# Tuning an antibody Fv against ClpS

An antibody facing a surface where arginines lie among tyrosines and aliphatic side chains has two jobs at once: it must cover the greasy patches and find partners for the charges it shields from water. Such a surface occurs on bacterial ClpS, the ATP-dependent Clp protease adapter protein.

Target sequence: MDPIRTRTAGFSAATIAPERTDAPEVEDRAGHDRGWNVVVWNDPVNLMSYVVLVFRRIFGYSEEKATRLMLEVHHEGRSIVSTAPREKAEIDCYTLHRYALWATIERA

Starting Fv: VH: EVQLVQSGAEVKKPGASVKVSCKASGYIFNFYFIHWVRQAPGQGLEWIGGIYTPSVKTIYRRKFQGRVTMTADTSTSTVYMELSSLRSEDTAVYYCARLGQILQDYWGQGTLVTVSS VL: DVQVTQSPSSLSASVGDRVTITCRSSQSSSDSNYFFDFSWYLHKPGKAPQLLIYEFLIEASGVPDRFSGSGSGTDFTLTISSLQPEDFATYYCMQFDSEYDTFGQGTKVEIK

Here is the predicted structure of the unmutated complex.
């Protein structure tokens, strides 16, 4: 068993990513439209080219934009790859999970 | 070599529960999403559900909602699937798998669960 | 729930034949903005399923060139350009999205 996988070492980011936001899932702010950020965290297992491919596949981004976001993940440890209303952001986040990427949402 | 190693075969009576384990072996890749799939004799593959291990978020096929529970123990790189209120129709080989990785999946060897009176 | 239907359910073919299996999703979602994708698997009795094509355009590692995928929208096709003796198996398509994975019912390929 690789200790990296069973402890925090499964993360490649400079910081340990939160697993969920502290904000309540249901907010009473009627009409608020800031949206939710979909955040991808750096991961030592996935190749940079794979991450670019996933961003292009899920979001329809150009190679240039997908590469920029991937480089942000690599260099900054995380990147906001999409901002959307909560339902869409949750769907995008779960889609990223199905591609084996580490992703969370947070209020924008 | 990375493998998913499942617990051994089980024989159960109707109404009982079964808990199958699935442990990563060898060098560890991140197992962010582990799927469970079964195949009953003479039937096709049937997806049961999965677990996103970082947050222990589970998703279950509606057919299994209420009878299945998936859990994870990250300290041992092990996930578990428990199926309750067993019926003879639950007799199947149960697989854990890490799907969605480019060019390669990882599948457990399968666990035969037999439900007989 | 999404239904995934394969055609045909079974077929008999000779070595060297071109074999085509189709997969159709009942996904006609009024929300066409949500992502979904397809994979193709080969499954032989007593073995774990083997990924052939991850997403209909990307072949898995070690998969022979005779296997190819194509399709668009809700229709996807697996083609075996020249059937070989080791290709006897049941073939499954699988659709996945943010909620579920869904296998087709399978296509059994028998040699004749």
């Amino acid at each position: 068993m690789d200790p990296i996988r069973t402890r925090t070492a499964g993360f490649s980011a400079a910081t340990i990513a939160p697993e969920r936001t502290d904000a309540p899932e249901v907010e009473d702010r009627a009409g608020h439209d800031r949206g939710w950020n979909v955040v991808v965290w750096n991961d030592p297992v996935n190749l940079m080219s794979y991450v670019v491919l996933v961003f292009r596949r899920i979001f329809g981004y150009s190679e240039e934009k997908a590469t920029r976001l991937m480089l942000e993940v690599h260099h900054e440890g995380r990147s906001i790859v999409s901002t959307a209303p909560r339902e869409k952001a949750e769907i995008d986040c779960y889609t990223l999970h199905r591609y084996a990427l580490w992703a969370t949402i947070e209020r924008a | 070599e990375v493998q998913l190693v499942q617990s051994g075969a089980e024989v159960k009576k109707p109404g009982a529960s079964v808990k199958v384990s699935c442990k990563a072996s060898g060098y560890i890749f991140n197992f962010y999403f582990i799927h469970w799939v079964r195949q009953a004799p003479g039937q096709g593959l049937e997806w049961i559900g999965g677990i996103y291990t970082p947050s222990v978020k589970t998703i279950y096929r509606r057919k299994f909602q209420g009878r299945v529970t998936m859990t994870a123990d990250t300290s041992t790189s092990t996930v578990y699937m428990e199926l309750s209120s067993l019926r003879s129709e639950d007799t199947a080989v149960y697989y854990c798998a890490r799907l969605g990785q480019i060019l390669q999946d990882y599948w457990g060897q399968g666990t035969l669960v037999t439900v007989s009176s | 729930d999404v239904q995934v239907t394969q055609s045909p359910s079974s077929l008999s073919a000779s070595v060297g034949d071109r074999v085509t299996i189709t997969c159709r999703s009942s996904q006609s979602s009024s929300d066409s903005n949500y992502f979904f994708d397809f994979s193709w698997y080969l499954h032989k009795p007593g073995k774990a399923p083997q990924l052939l094509i991850y997403e209909f355009l990307i072949e898995a590692s070690g998969v022979p060139d005779r296997f190819s995928g194509s399709g668009s929208g809700t229709d996807f096709t697996l083609t075996i350009s020249s059937l070989q003796p080791e290709d006897f198996a049941t073939y499954y398509c699988m659709q996945f999205d943010s909620e579920y994975d869904t296998f087709g019912q399978g296509t059994k390929v028998e040699i004749k």

Nothing here has been measured, and every structure and effect is a computed prediction. Residues are numbered sequentially along each chain, not by an antibody scheme. Each candidate is made from, and compared with, the best design so far, called the incumbent.

## 1. Heavy-chain Y32L and light-chain F35N

The predicted affinity of this candidate, set against the starting design, comes out about even. In CDR-L1, light-chain F35 rests against target R57, I58, T95 and Y99, while asparagine finds no steady partner. Heavy-chain L32 loses the tyrosine's faint contacts too. The pose shifts, bringing heavy-chain F31 onto target H97 and heavy-chain Y52 onto target Y94, which may compensate. The starting design stays.

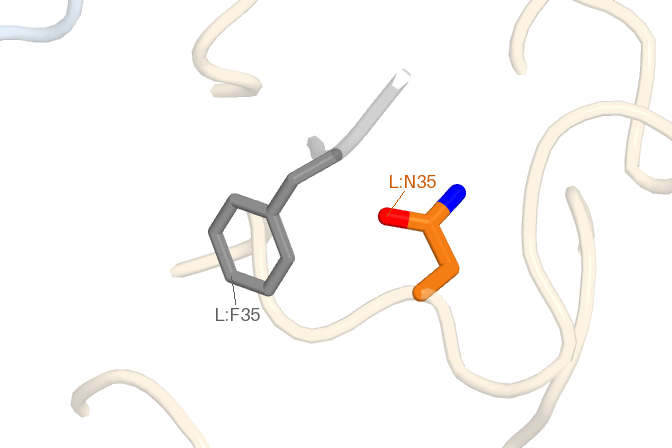
Light-chain F35N, with the old binder laid onto the new pose, the old side chain gray and the new orange; target residues, otherwise blue, are too distant to draw. In every panel, a dashed line is a polar contact in that particular model; only those that persist from model to model count as bonds in the text.

## 2. Light-chain N33D and S98W

Provided N33D and S98W are present, the modelled grip stays about the same. Position 33 remains peripheral, while tryptophan trades the serine's packing against target I91 for glancing contact with Y94 and R98. New packing elsewhere, including light-chain F56 against target V54, may offset the loss. Neither substitution is kept.

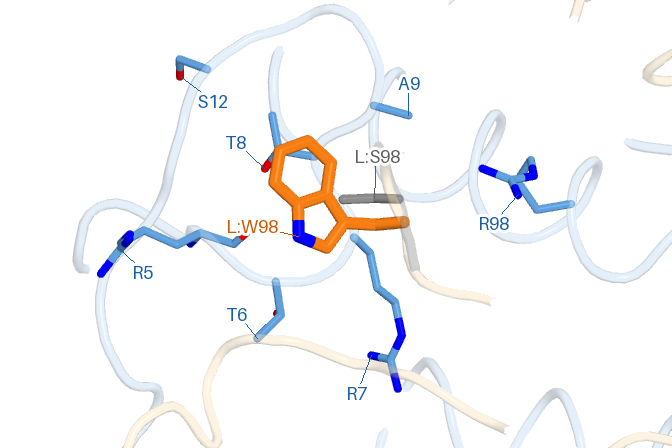
Light-chain S98W near target R5 to A9, S12 and R98, with the old binder laid onto the new pose.

## 3. Heavy-chain L103E and Q104D

Here's what L103E and Q104D do together: they raise predicted affinity. Neither CDR-H3 position has a steady target contact before or after, so the effect appears indirect. In the shifted pose, heavy-chain F31 reaches target D43 and light-chain F96 reaches target Y94 and T95, although light-chain D97 loses its backbone hydrogen bond to target R98. This candidate becomes the incumbent.

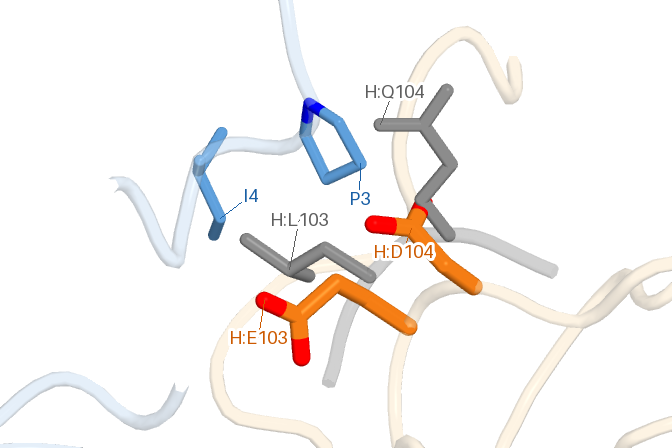
Heavy-chain L103E and Q104D with target P3 and I4.

## 4. Heavy-chain G100K and light-chain D37R

The computed affinity of this pair comes out far behind the incumbent's, and no reliable pose emerges. Light-chain D37 had formed a salt bridge with target R57, and heavy-chain G100 had grazed target Y50, R98 and Y99. Each substitution puts a long, positive side chain near an arginine, so repulsion or crowding at either site could be responsible.

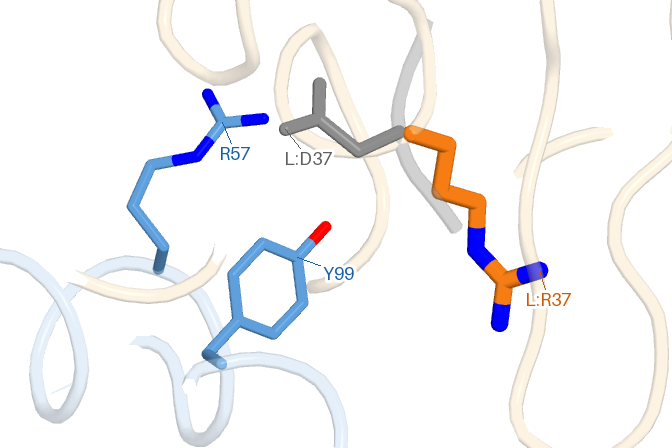
Light-chain D37R laid onto the earlier pose, with target R57 and Y99.

## 5. Heavy-chain Y52G and D104S

With Y52G and D104S present, the binder's hold is expected to loosen. Glycine removes the CDR-H2 ring that lies against target H97, and the shifted pose parts heavy-chain F31 from target D43. The missing ring is a plausible cause, but D104S, though without steady contacts, also removes a charge introduced in candidate 3.

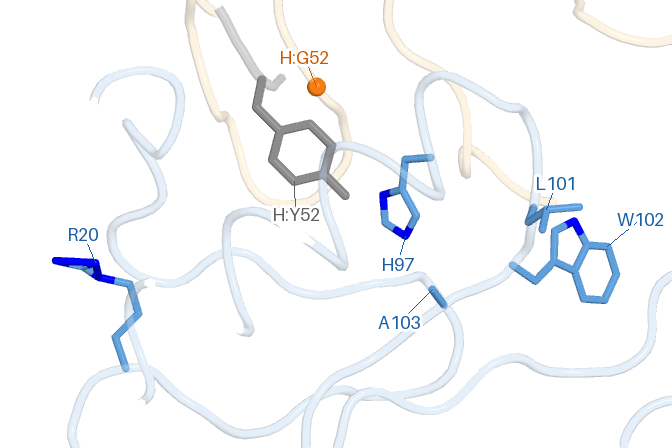
Heavy-chain Y52G with target R20, H97, L101, W102 and A103.

## 6. Light-chain S98D

Here's what S98D does: it sharply lowers predicted affinity. The CDR-L3 serine sits at the edge of target I91, Y94 and T95, and the aspartate variant cannot be placed with confidence. One inference is that a carboxylate here sheds water without gaining a positive partner.

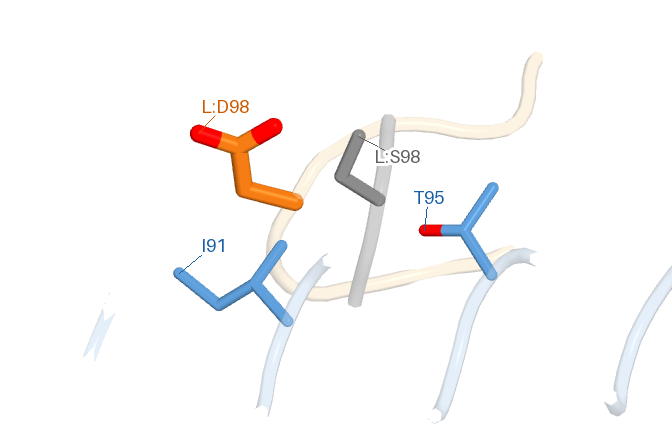
Light-chain S98D laid onto the earlier pose, with target I91 and T95.

## 7. Heavy-chain Y106R

Set against the incumbent, Y106R comes out behind in modelled affinity. Neither side chain steadily touches ClpS, yet the pose moves: heavy-chain F31, Y32 and F33 lose packing against target D43, A100 and Y94, respectively, while other contacts form. Direct contacts do not explain this result, though the tyrosine may help position the loops.

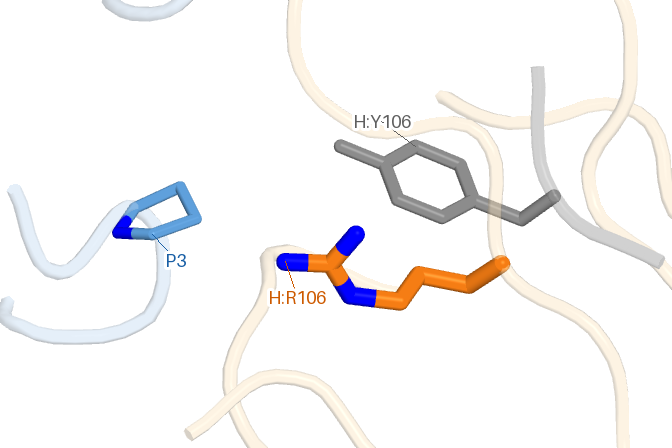
Heavy-chain Y106R with target P3.

## 8. Heavy-chain Y52L and G100A

Provided Y52L and G100A are present, the predicted hold loosens greatly, leaving no trustworthy pose. Leucine may substitute poorly for the flat ring against target H97, and even a methyl group may crowd the glycine's place beside target Y50, R98 and Y99. The two effects cannot be separated.

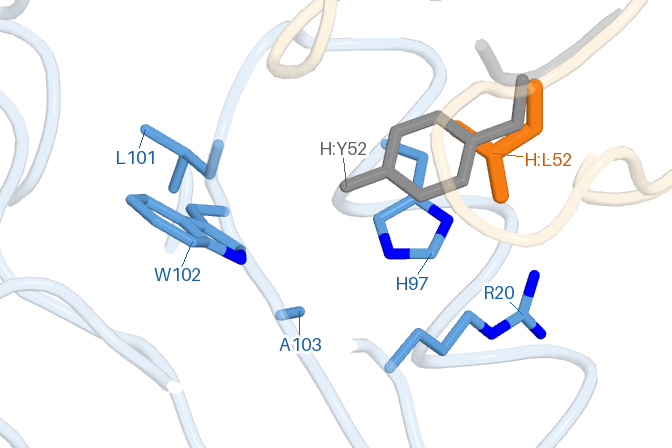
Heavy-chain Y52L laid onto the earlier pose, with target R20, H97, L101 and W102.

## 9. Heavy-chain S55W and light-chain F35W

Together, these tryptophans lower computed affinity by a wide margin. Heavy-chain S55 had no steady partner, whereas light-chain F35 nestled among target R57, I58, T95 and Y99. An indole could be too bulky at either site, but there is no dependable pose to check.

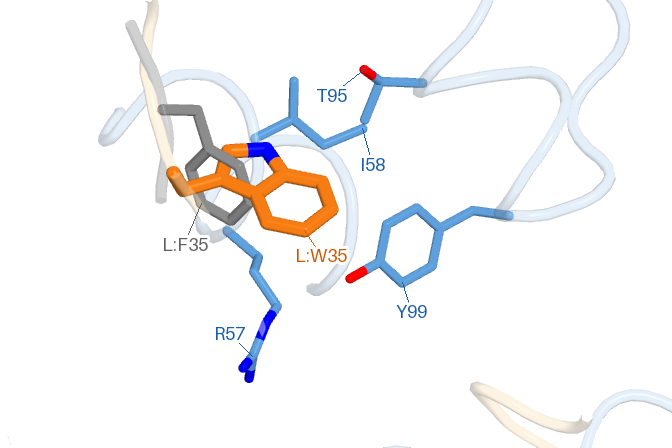
Light-chain F35W with target R57, I58, T95 and Y99.

## 10. Heavy-chain Q101V and light-chain E99P

The predicted affinity of this candidate, set against the incumbent, comes out ahead. Heavy-chain Q101 only skimmed target Y50, while valine packs against the ring of target Y99. Light-chain E99 offered target Y94 a backbone hydrogen bond, and proline brings nonpolar packing there, perhaps also stiffening CDR-L3.

As the pose shifts, light-chain E55 gains a salt bridge to target R98 and a hydrogen bond to target Y99. Either substitution could drive the gain, and both enter the incumbent.

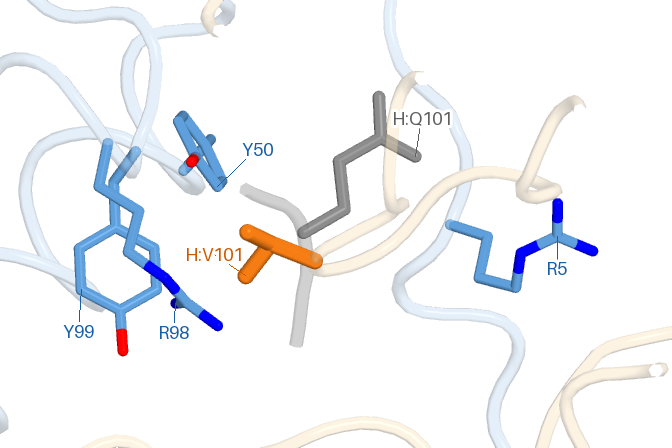
Heavy-chain Q101V with target R5, Y50, R98 and Y99.

## 11. Light-chain F35M

With F35M in place, the modelled hold loosens. Phenylalanine spans target R57, I58, T95 and Y99, but methionine merely brushes R57, suggesting that hydrophobicity alone cannot replace the ring. The pose also shifts, taking heavy-chain F31 off target D43, V45 and A100.

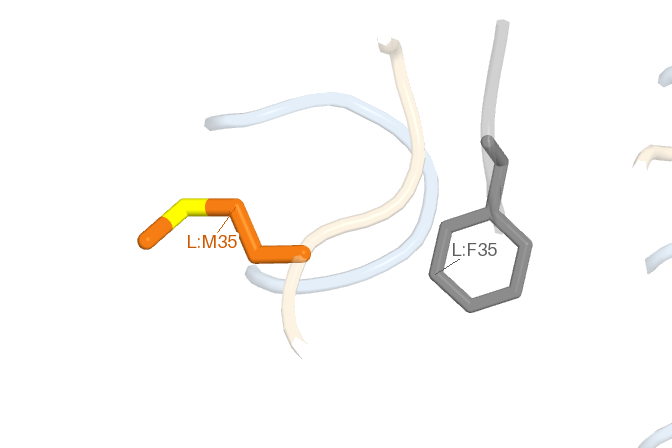
Light-chain F35M, with the old binder laid onto the new pose and no target residue near enough to draw.

## 12. Light-chain F35N

Here's what F35N does alone: it lowers predicted affinity. The ring's packing gives way to a backbone-to-backbone hydrogen bond with target R57, and heavy-chain F31 leaves target D43 and A100. The same substitution was tolerated in candidate 1, alongside heavy-chain Y32L in an earlier design, so its cost seems to depend on context.

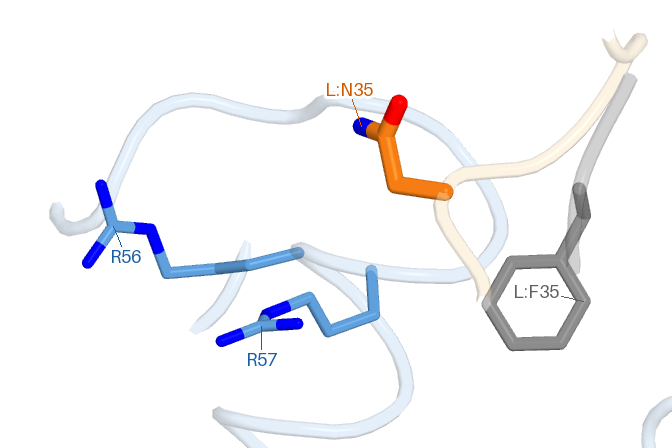
Light-chain F35N near target R56 and R57, with the old binder laid onto the new pose.

## 13. Light-chain F96Y

The computed affinity of the F96Y variant comes out behind the incumbent's. Tyrosine keeps the packing against target T95, R98 and Y99 and adds a hydrogen bond to T95. However, the pose shifts, and although light-chain Y34 gains contacts, light-chain F35 loses target I58, T95 and Y99. Accommodating the hydroxyl apparently costs more than its bond returns.

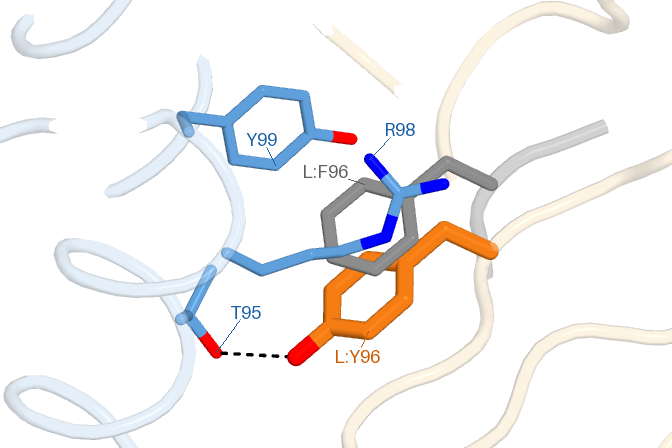
Light-chain F96Y with target T95, R98 and Y99.

## 14. Light-chain F56A and F96N

Provided F56A and F96N are present, the grip is expected to loosen greatly. In CDR-L2, F56 covered target L53, R57 and Y99, while in CDR-L3, F96 covered target T95, R98 and Y99. Neither replacement keeps a steady contact. Stripping this aromatic cover probably explains the drop, though each ring's share is unknown.

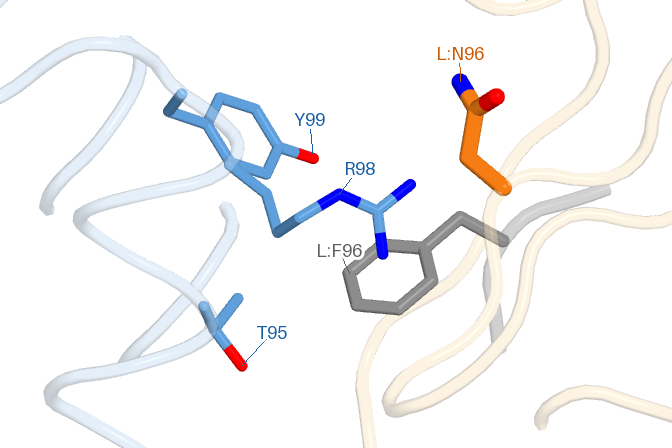
Light-chain F96N with target T95, R98 and Y99.

## 15. Heavy-chain I102T and light-chain S98L

This pair lowers modelled affinity. Heavy-chain T102 still meets target Y50, with less nonpolar surface to offer than isoleucine. Light-chain L98 exchanges the serine's hydrogen bond to target T95 for packing against I91 and Y94. Meanwhile heavy-chain F31 slips off target D43, V45 and A100, so the losses may outweigh the new packing.

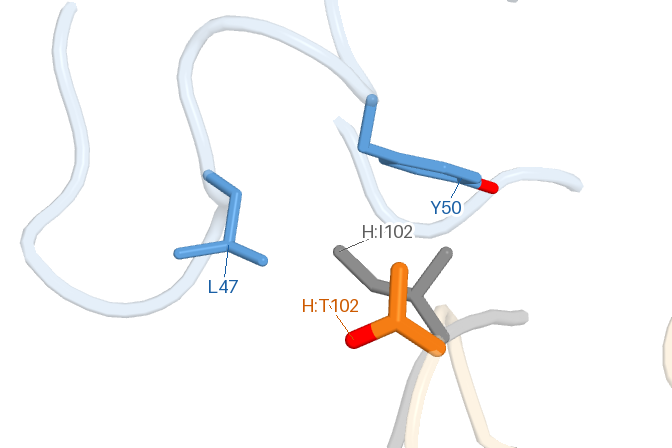
Heavy-chain I102T near target L47 and Y50, with the old binder laid onto the new pose.

## 16. Heavy-chain F31H

The predicted affinity of the F31H variant, set against the incumbent, comes out ahead. The CDR-H1 phenylalanine lay against target D43, V45, A100 and W102. Histidine retains the V45 and A100 packing and adds hydrogen bonds to target N46 and the A100 backbone, suggesting that a polar ring suits these partly polar loops.

Elsewhere, heavy-chain Y52 gains a hydrogen bond to the target L101 backbone, as does light-chain Y34 to target E87. F31H is carried forward.

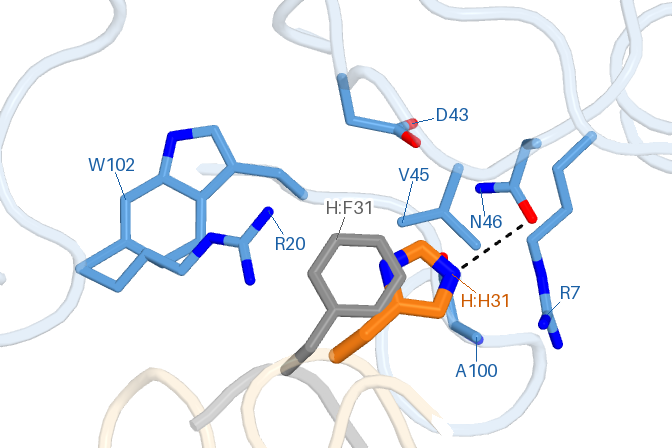
Heavy-chain F31H with target D43, V45, N46, A100 and W102.

## 17. Heavy-chain N30T and K57F

With N30T and K57F present, the computed hold loosens sharply. Phenylalanine reaches target Y94 where lysine had no steady partner, but threonine loses the asparagine's backbone hydrogen bond to target R20. In the shifted pose, neighboring heavy-chain H31 also loses its hydrogen bonds and its packing against target V45. That disruption, from either substitution, may explain the drop.

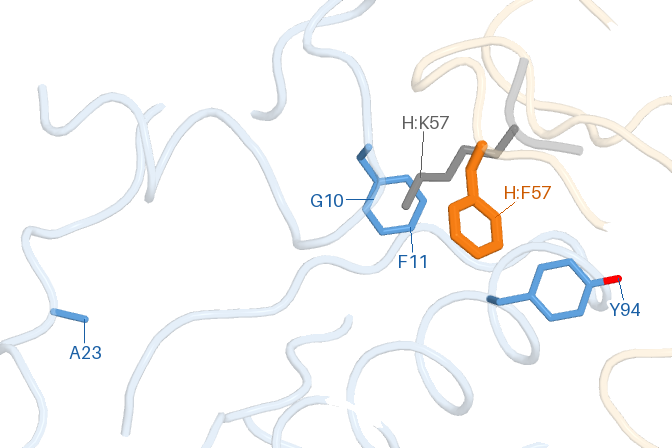
Heavy-chain K57F with target G10, F11, A23 and Y94.

## 18. Light-chain D37F

Here's what D37F does: it lowers predicted affinity. The salt bridge to target R57 disappears, and the ring only grazes R57, R98 and Y99. Light-chain E55 takes up a bridge to that arginine, R57, but the pose shifts and heavy-chain contacts with target R20, Y50 and R98 are lost. Together with candidate 4, this suggests that the position favors a negative charge.

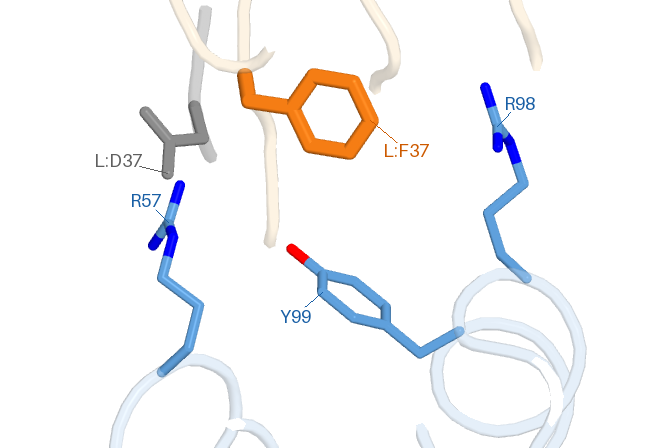
Light-chain D37F with target R57, R98 and Y99.

## What ClpS asks of a binder

The best design is candidate 16, which is predicted to bind far better than the start. It carries heavy-chain F31H, Q101V, L103E and Q104D, plus light-chain E99P.

Final Fv: VH: EVQLVQSGAEVKKPGASVKVSCKASGYIFNHYFIHWVRQAPGQGLEWIGGIYTPSVKTIYRRKFQGRVTMTADTSTSTVYMELSSLRSEDTAVYYCARLGVIEDDYWGQGTLVTVSS VL: DVQVTQSPSSLSASVGDRVTITCRSSQSSSDSNYFFDFSWYLHKPGKAPQLLIYEFLIEASGVPDRFSGSGSGTDFTLTISSLQPEDFATYYCMQFDSPYDTFGQGTKVEIK

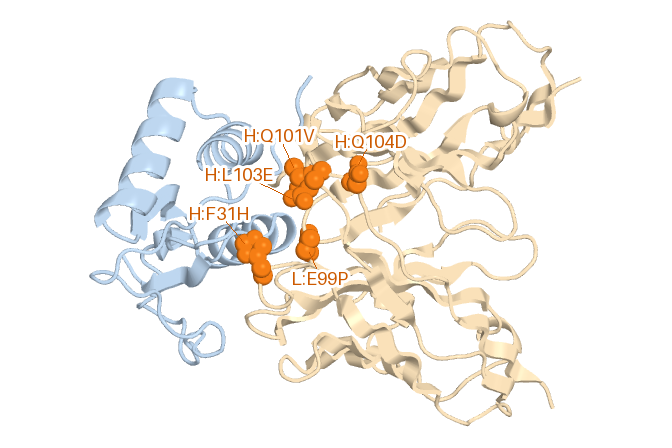
The final complex, with the target pale blue, the binder pale orange and side chains that differ from the start as orange spheres.

The predictions favor aromatic cover over the target helices bearing R57, T95, R98 and Y99. Light-chain F35, F56 and F96 supply it, and even tyrosine in place of F96 fares worse. They also favor acidic partners for the arginines: light-chain D37 for target R57, and light-chain E55 and D101 for target R98.

Around this core, the favored design sets compact nonpolar side chains against tyrosines, with heavy-chain V101 and I102 at target Y50 and light-chain P99 at target Y94. Toward the target's loops it uses rings that can also hydrogen bond, namely heavy-chain H31 and Y52. The acidic pair at heavy-chain 103 and 104 appears to help indirectly.

The predictions disfavor aspartate in place of light-chain S98, removal of the charge at light-chain 37, and arginine at heavy-chain 106. Enlarging heavy-chain G100 or replacing heavy-chain Y52 also looks risky, although both were tried only in pairs. Above all, they favor adding a contact only when the existing interface can largely stay in place.